The target was a bacterial transcriptional regulator of the TetR family.

Target sequence: MQGGVVEAQEKGKARAAPARPAARDLLLQAASEVMSERQTIDVPLSDIAARAEVNVALVSYYFGGKDGLLLALAKRDAATALGELDRLLSLNISPEEKLRRHLAGVIKTFFRYPYLYRLLAALMRDASDETARDIAQFFAQPLARAAQGLMEAGIANGSIRPLDPQLFYIAALGACEQIFANRAILKFVHGIEEIDETLQRRYAEVVLETLMRGYLAPQGD

Starting minibinder sequence: SEKIEKMKKKAEKIIKNAKGLDKDALIKLIIAIFEDNEDDDDDEEEKDAVLMALFNAINKKFD

The predicted pose of the binder on its target:
Amino acid sequence: MQGGVVEAQEKGKARAAPARPAARDLLLQAASEVMSERQTIDVPLSDIAARAEVNVALVSYYFGGKDGLLLALAKRDAATALGELDRLLSLNISPEEKLRRHLAGVIKTFFRYPYLYRLLAALMRDASDETARDIAQFFAQPLARAAQGLMEAGIANGSIRPLDPQLFYIAALGACEQIFANRAILKFVHGIEEIDETLQRRYAEVVLETLMRGYLAPQGD
Amino acid sequence: SEKIEKMKKKAEKIIKNAKGLDKDALIKLIIAIFEDNEDDDDDEEEKDAVLMALFNAINKKFD
Repeated sequence: MQGGVVEAQEKGKARAAPARPAARDLLLQAASEVMSERQTIDVPLSDIAARAEVNVALVSYYFGGKDGLLLALAKRDAATALGELDRLLSLNISPEEKLRRHLAGVIKTFFRYPYLYRLLAALMRDASDETARDIAQFFAQPLARAAQGLMEAGIANGSIRPLDPQLFYIAALGACEQIFANRAILKFVHGIEEIDETLQRRYAEVVLETLMRGYLAPQGD
Repeated sequence: SEKIEKMKKKAEKIIKNAKGLDKDALIKLIIAIFEDNEDDDDDEEEKDAVLMALFNAINKKFD
């Protein structure tokens, strides 16, 4: 009998193992979870590494440190939102409806990632020119280009008022983002402890109705 | 892979023979080895496992 047990063990081991997520991705997901749970980006790297069940030195290897981890996390979250925008743009619906759904998606993205507004603000506040350019090129420019294209298409077909597309989009993003900007104002001025799904939906309704009344062309007579 | 195994053996020798290096210096050396040889074709799961083992060995050395 020639090592049948050894051969069976080798075959079973090789075939049974499921693919494991890369440590880089585990670190990004752990950062997202810890920051969401604690509602802050000010968390120790060791807590993130412990959640990911990896050695904290891998943060240095993959990201060059905490600032690199934060930038990579922002890019990951933005890439998800950009993928949703790409799918929206491919739909057979009007440009003005695509714009409405895109703006709703912006609000949903900040709701989905509760740390994200503060993360982007922190990155931009302390940004070198290199970092600010990277953020702008990675996601701010694709968003702005898409919105400009939708508005130009709606202006050309008469469904959107001839607004300045760039300035409108800057203002619209501000309205979409504002509820996420300052937890102390929500809590101490408005008595709102947390942004839950019901509040997010109500906020989106207010913002989108207001913006649509500003960008939809009047029904002609 | 043969490439990752060569890097692992090089790193293990450095960890074993490190005299007068602190923990951070040793971590930086290991990172440099893997960064200098980084390849898009590398098996990421294998590389992660090797890096984990090396960094854990460094932690244990300095406990």

Every binding outcome below, like every structure, came from a computed prediction and not from a measurement.

Once E44A and E45L were made in helix 3 of the starting binder, the predicted interaction with the target was strengthened. Position 44 gave up a hydrogen bond to target Y62 and only grazed target A22. At position 45, a glutamate that had brushed target R20 became a leucine resting against A22. This nonpolar contact may have outweighed the lost bond, although neither mutation was made alone. The variant became the working design.

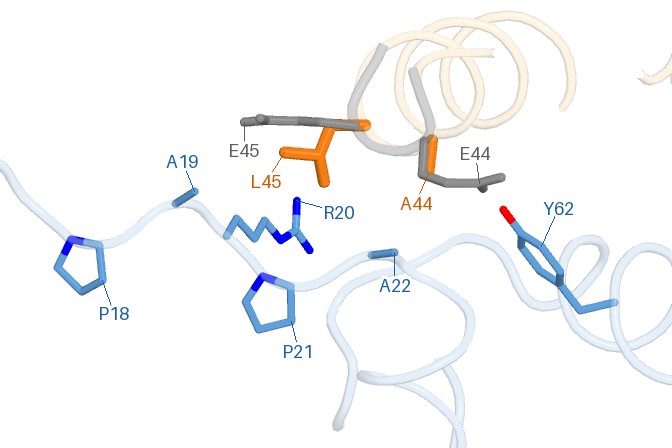
E44A and E45L near target P18 to A22 and Y62, with old side chains in gray, new ones in orange and target residues in blue. Only one of the repeated predictions is pictured each time, with dashes for its possible hydrogen bonds; the description keeps to bonds found in a majority of the models.

In the next step, with E35I and F55L, modelled engagement of the target waned sharply. Binder E35 had lain against target Y61, and binder F55 against target N55, A57 and L58. The variant could not be placed reliably, so its contacts were unknown and neither mutation could be singled out. Both were dropped.

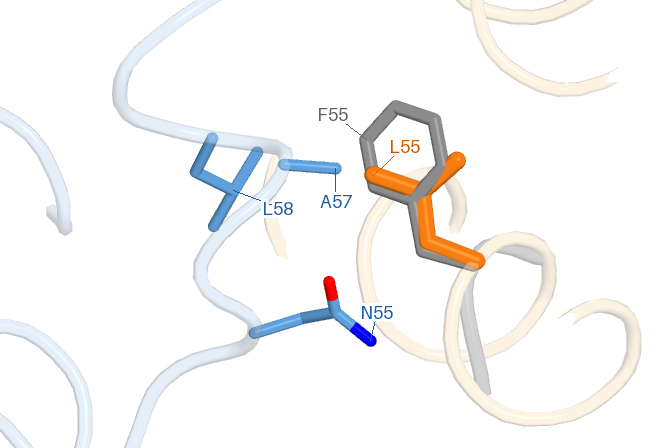
F55L laid onto the earlier design's pose, beside target N55, A57 and L58.

The L51W and F55V variant was compared with the working design, and its predicted binding was judged far worse. Binder L51 had packed against target L58 and Y61, sharing L58 with binder F55. No dependable complex emerged, perhaps because enlarging one side chain and shrinking the other spoiled a close hydrophobic fit. Neither was kept.

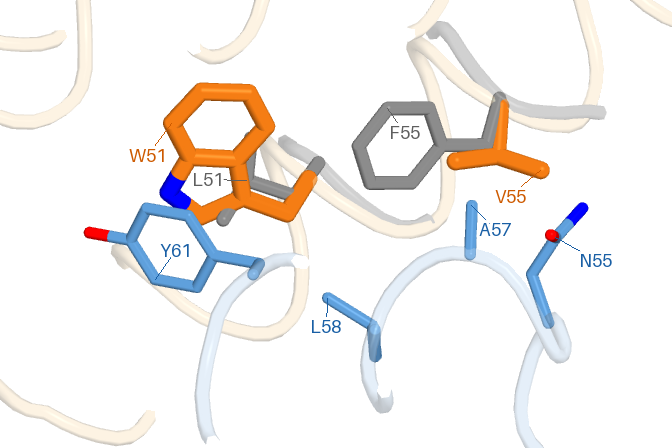
L51W and F55V laid onto the earlier pose, with target N55, A57, L58 and Y61.

Relative to the working design, D22S seemed to leave predicted complex formation essentially unaffected. Neither aspartate nor serine at this binder loop position made lasting contact with the target, which fitted the neutral result. The binder retained D22.

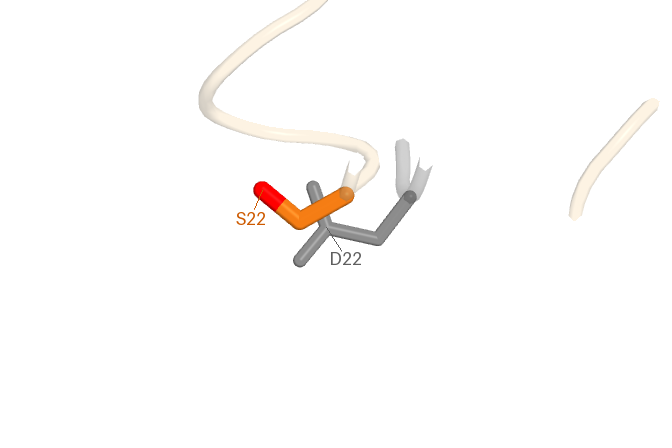
D22S, with no target residue near enough to be drawn.

L45T gave a binder expected to bind more weakly than the working design. The leucine's packing against target A22 was replaced by a glancing contact with target R20. The shorter, more polar threonine probably covered the alanine less well, and it is also less suited to a helix. L45 stayed.

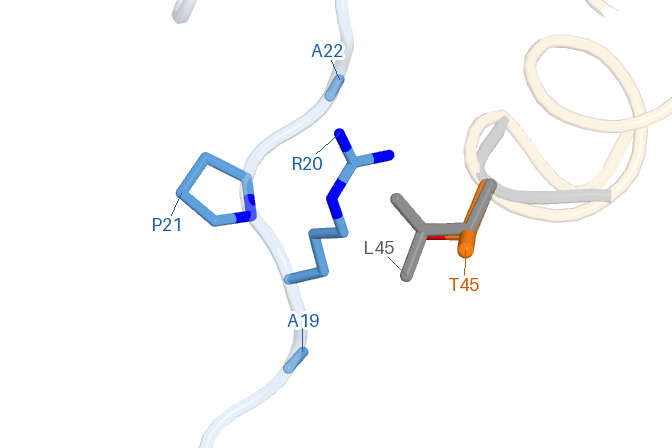
L45T beside target A19, R20, P21 and A22.

With E38F in a binder loop, the computed interaction was undermined. The glutamate had formed a hydrogen bond with target Y61, whereas phenylalanine found no steady partner. Binder D48 gained packing against target Y62, but this apparently did not make up for the missing bond, and the mutation was set aside.

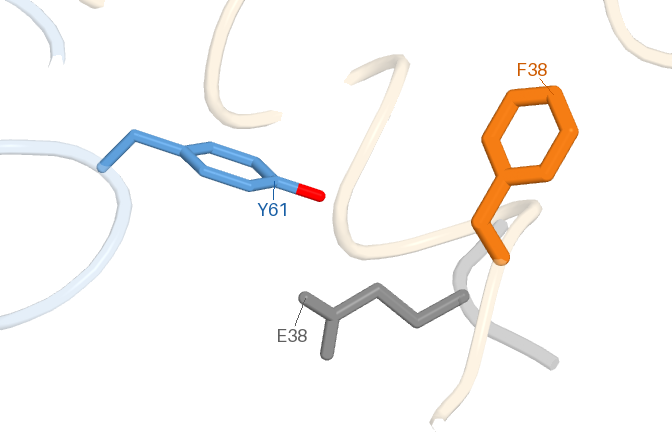
E38F and target Y61.

Predicted engagement by the L51F and M52I variant fell steeply. Both original helix 3 residues had contacted target L58, with the leucine also reaching target Y61 and the methionine target V54 and N55. The model gave no trustworthy arrangement for the variant, leaving the responsible mutation unidentified. The working design was unchanged.

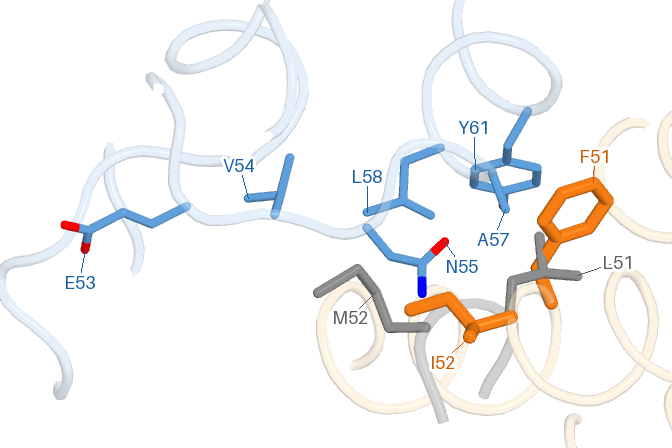
L51F and M52I among target E53, V54, N55, A57, L58 and Y61.

F55H was assessed on its own, and its modelled binding was judged far worse. The phenylalanine had rested on target N55, A57 and L58, but with histidine the binder had no well-defined position. This largely nonpolar patch seemed poorly served by a smaller, more polar ring, and F55 was retained.

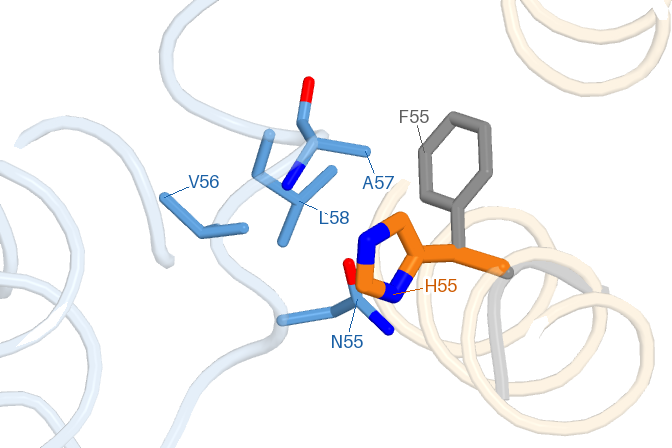
F55H laid onto the earlier pose, next to target N55, V56, A57 and L58.

Together, L45W and D48P were predicted to disfavor complex formation strongly. Binder L45 had packed against target A22, while binder D48 had lain against target A23 and hydrogen-bonded to its backbone and to target Y62. No reliable pose remained. Proline cannot make those bonds and tends to disrupt helices, making it a plausible cause, although the tryptophan may have contributed. Both were discarded.

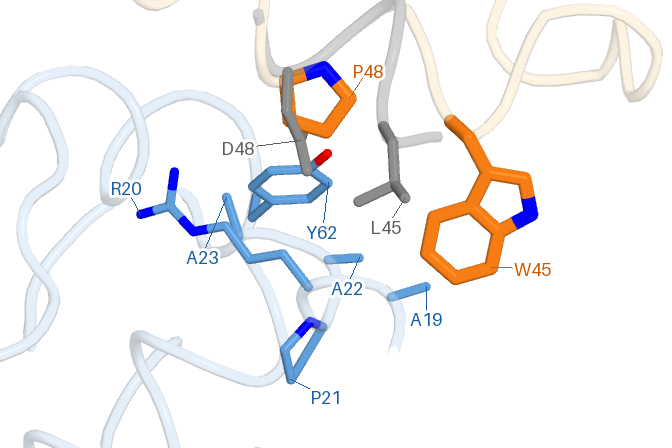
L45W and D48P laid onto the earlier pose, with target A19 to A23 and Y62.

M52N yielded a binder predicted to bind more strongly than the working design. Methionine's packing against target V54, N55 and L58 gave way to a hydrogen bond with the backbone of N55. A short amide able to satisfy a backbone polar group apparently suited this spot better than a flexible hydrophobic chain. N52 was carried forward.

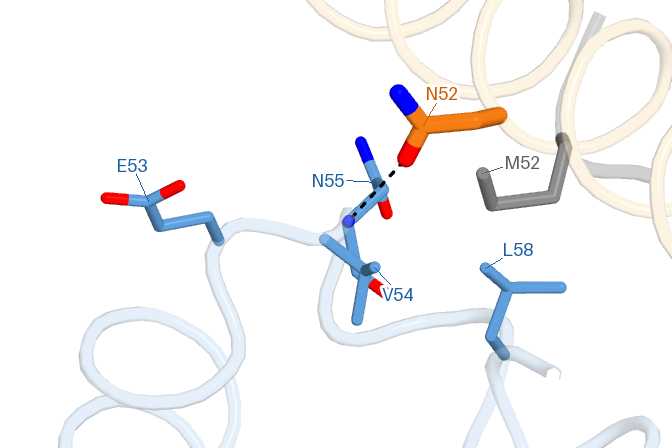
M52N beside target E53, V54, N55 and L58.

After I30V and K47R were introduced, the modelled interaction was strengthened. Position 30, in helix 2, made no persistent target contact before or after. In helix 3, arginine kept the lysine's hydrogen bond and packing with target Y61 and added a hydrogen bond to target Y62. Its broad guanidinium group may explain the gain by bridging the tyrosines, but an indirect effect of V30 could not be excluded. Both joined the working design.

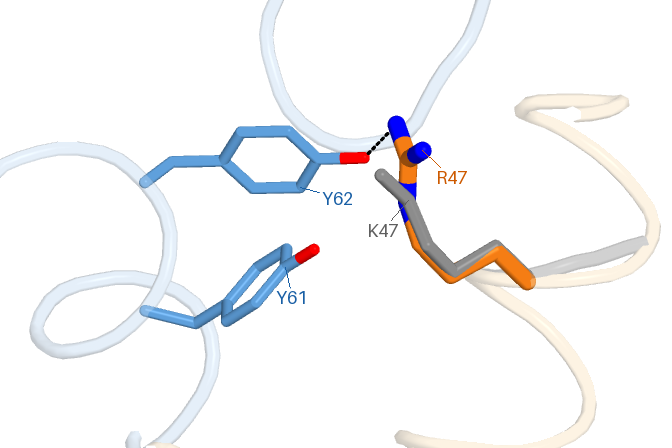
K47R with target Y61 and Y62, the old binder laid onto the new pose.

With F34Y and E35W in helix 2, computed engagement waned greatly. Both positions packed against target Y61 before and after, and the tryptophan even added a hydrogen bond to its backbone. These contacts did not explain the loss, and the pair was not adopted.

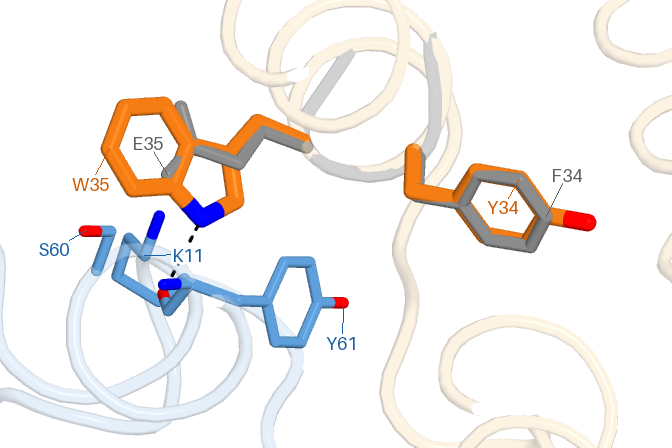
F34Y and E35W near target K11, S60 and Y61, the old binder laid onto the new pose.

Set against the working design, the E38R and N56Y variant was judged far worse in predicted binding. Binder E38 had only skimmed target Y61 at this stage, while binder N56 had hydrogen-bonded to target N55. Replacing that compact amide with a bulky ring may have mattered, but the variant's placement was too uncertain to tell. Both mutations were rejected.

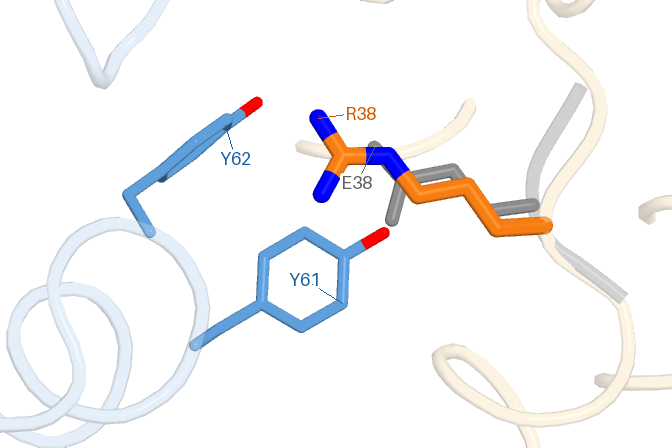
E38R beside target Y61 and Y62.

L45T combined with N56F appeared, in the model, to disfavor complex formation heavily. Binder L45 had by then made only light contact with target R20, P21 and A22, and phenylalanine could not reproduce the hydrogen bond from binder N56 to target N55. No convincing pose was found, and neither mutation was kept. The milder loss with L45T alone, in an earlier design, suggested that N56F added to the damage.

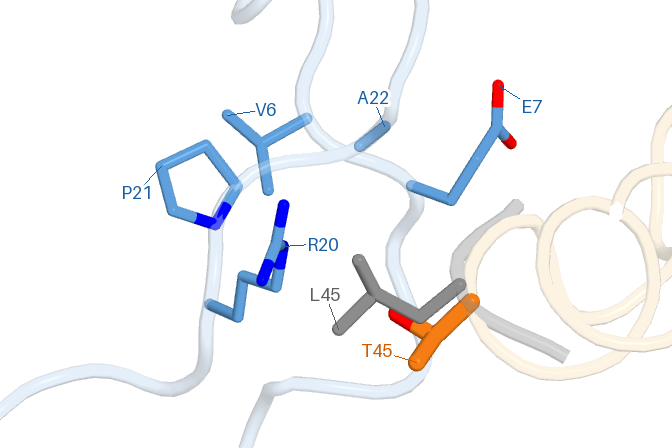
L45T with target V6, E7, R20, P21 and A22.

The L51Y binder was expected to bind far more weakly than the working design. Leucine had fitted against target L58 and Y61, whereas the tyrosine variant could not be positioned with confidence. Taken with the earlier pairs containing tryptophan or phenylalanine here, this single mutation suggested too little room for an aromatic ring. L51 remained.

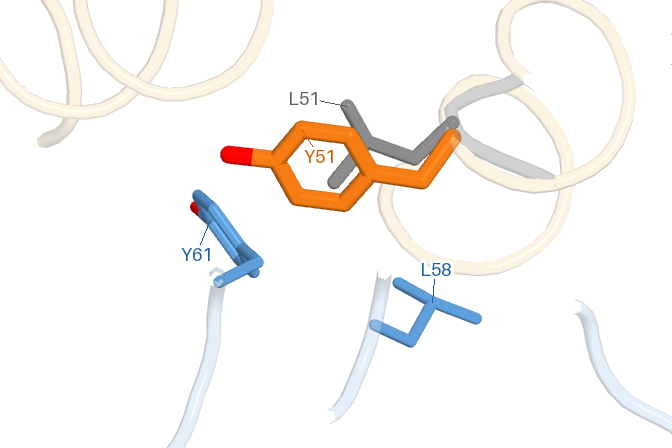
L51Y laid onto the earlier pose, against target L58 and Y61.

Once N59D was made in helix 3, the predicted interaction grew stronger. The asparagine had scarcely reached target N55, but the similarly sized aspartate formed a hydrogen bond with it, probably because a carboxylate is the better acceptor. D59 entered the working design.

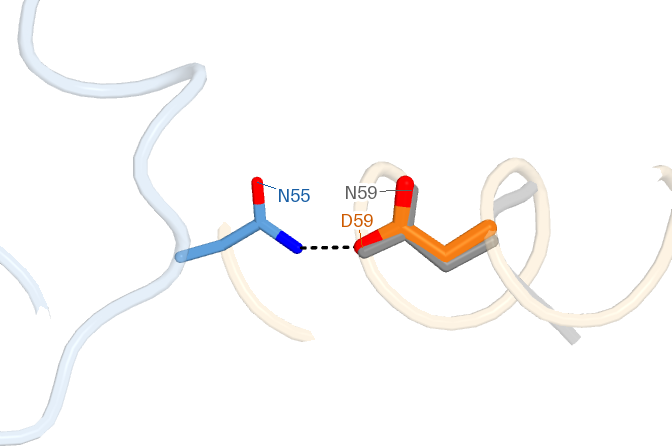
N59D and target N55.

Modelled engagement by the F55V variant dropped sharply. The phenylalanine had spanned target N55, A57 and L58, and with valine no credible bound arrangement was obtained. Hydrophobicity alone thus seemed insufficient without the reach and flat face of the ring. F55 was again retained.

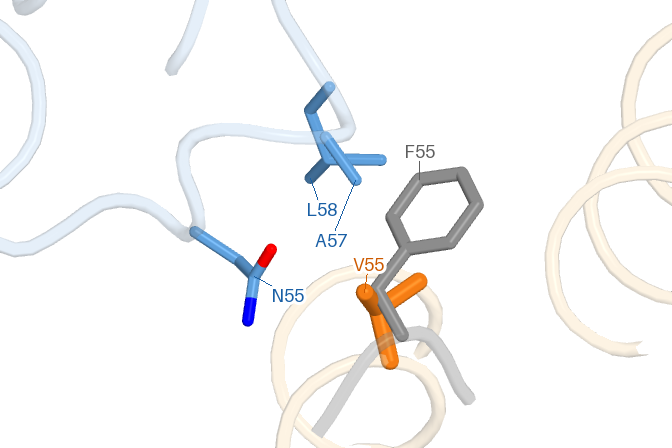
F55V beside target N55, A57 and L58.

The I31Y and L45D variant was weighed against the working design, and its computed binding was judged far worse. In helix 2, tyrosine preserved the isoleucine's packing against target S60 and Y61 and added a hydrogen bond to the backbone of target A57. At position 45, faint contacts along target A19 to A22 shrank to R20 alone. Elsewhere, target Y61 lost its packing with binder E35 and its hydrogen bonds to binder E38 and R47. The larger residue at 31 may have disturbed that network, though its effect was not separated from that of L45D. Neither was carried forward.

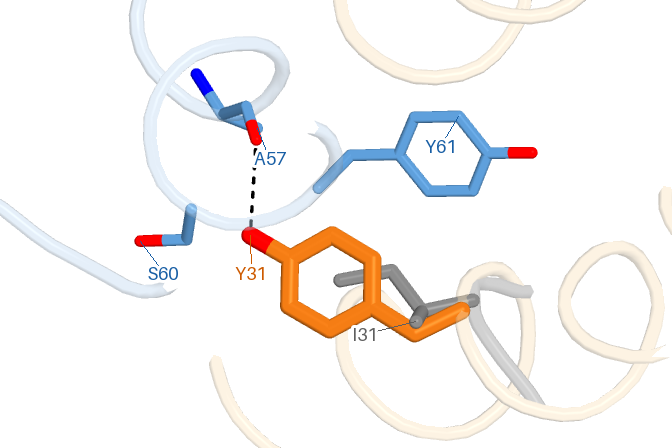
I31Y with target A57, S60 and Y61, the old binder laid onto the new pose.

The best design overall carried I30V, E44A, E45L, K47R, M52N and N59D. It was predicted to bind far better than the starting binder, and its interface was modelled with confidence.

Final sequence: SEKIEKMKKKAEKIIKNAKGLDKDALIKLVIAIFEDNEDDDDDALERDAVLNALFNAIDKKFD

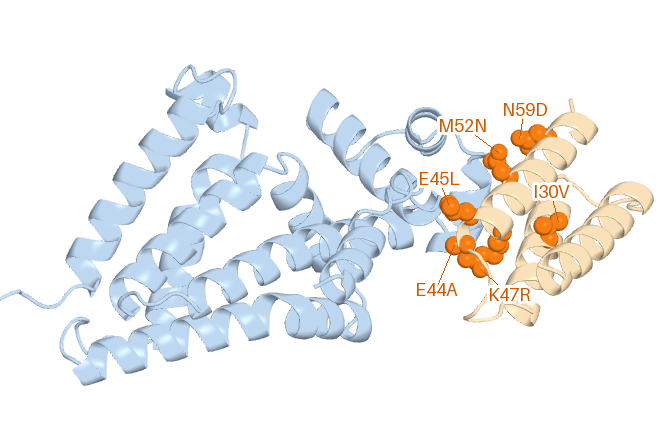
The whole final complex, with the target in pale blue, the binder in pale orange and side chains that differ from the start as orange spheres.

Overall, the predictions favored a closely fitted hydrophobic center bordered by hydrogen bonds. The center comprised binder L51 against target L58 and Y61, and binder F55 against target N55, A57 and L58, supported by binder I27 on target A57. Target Y61 was further enclosed by binder I31, F34 and E35 and hydrogen-bonded by binder E38 and R47, although the arginine's bond to target Y62 was absent from the final model. On one flank, binder D48 bonded to target Y62 and the A23 backbone. On the other, target N55 was best served by short polar side chains, the binder's N52, N56 and D59. Leucine was the preferred residue of those tried at binder position 45.

The predictions disfavored tyrosine at binder position 51, smaller or more polar residues at 55, threonine at 45 and phenylalanine at 38. On the less certain evidence of paired mutations, they also argued against other aromatics at 51, proline at 48 and bulkier rings at 31, 34, 35 or 56, even where such a ring added a hydrogen bond.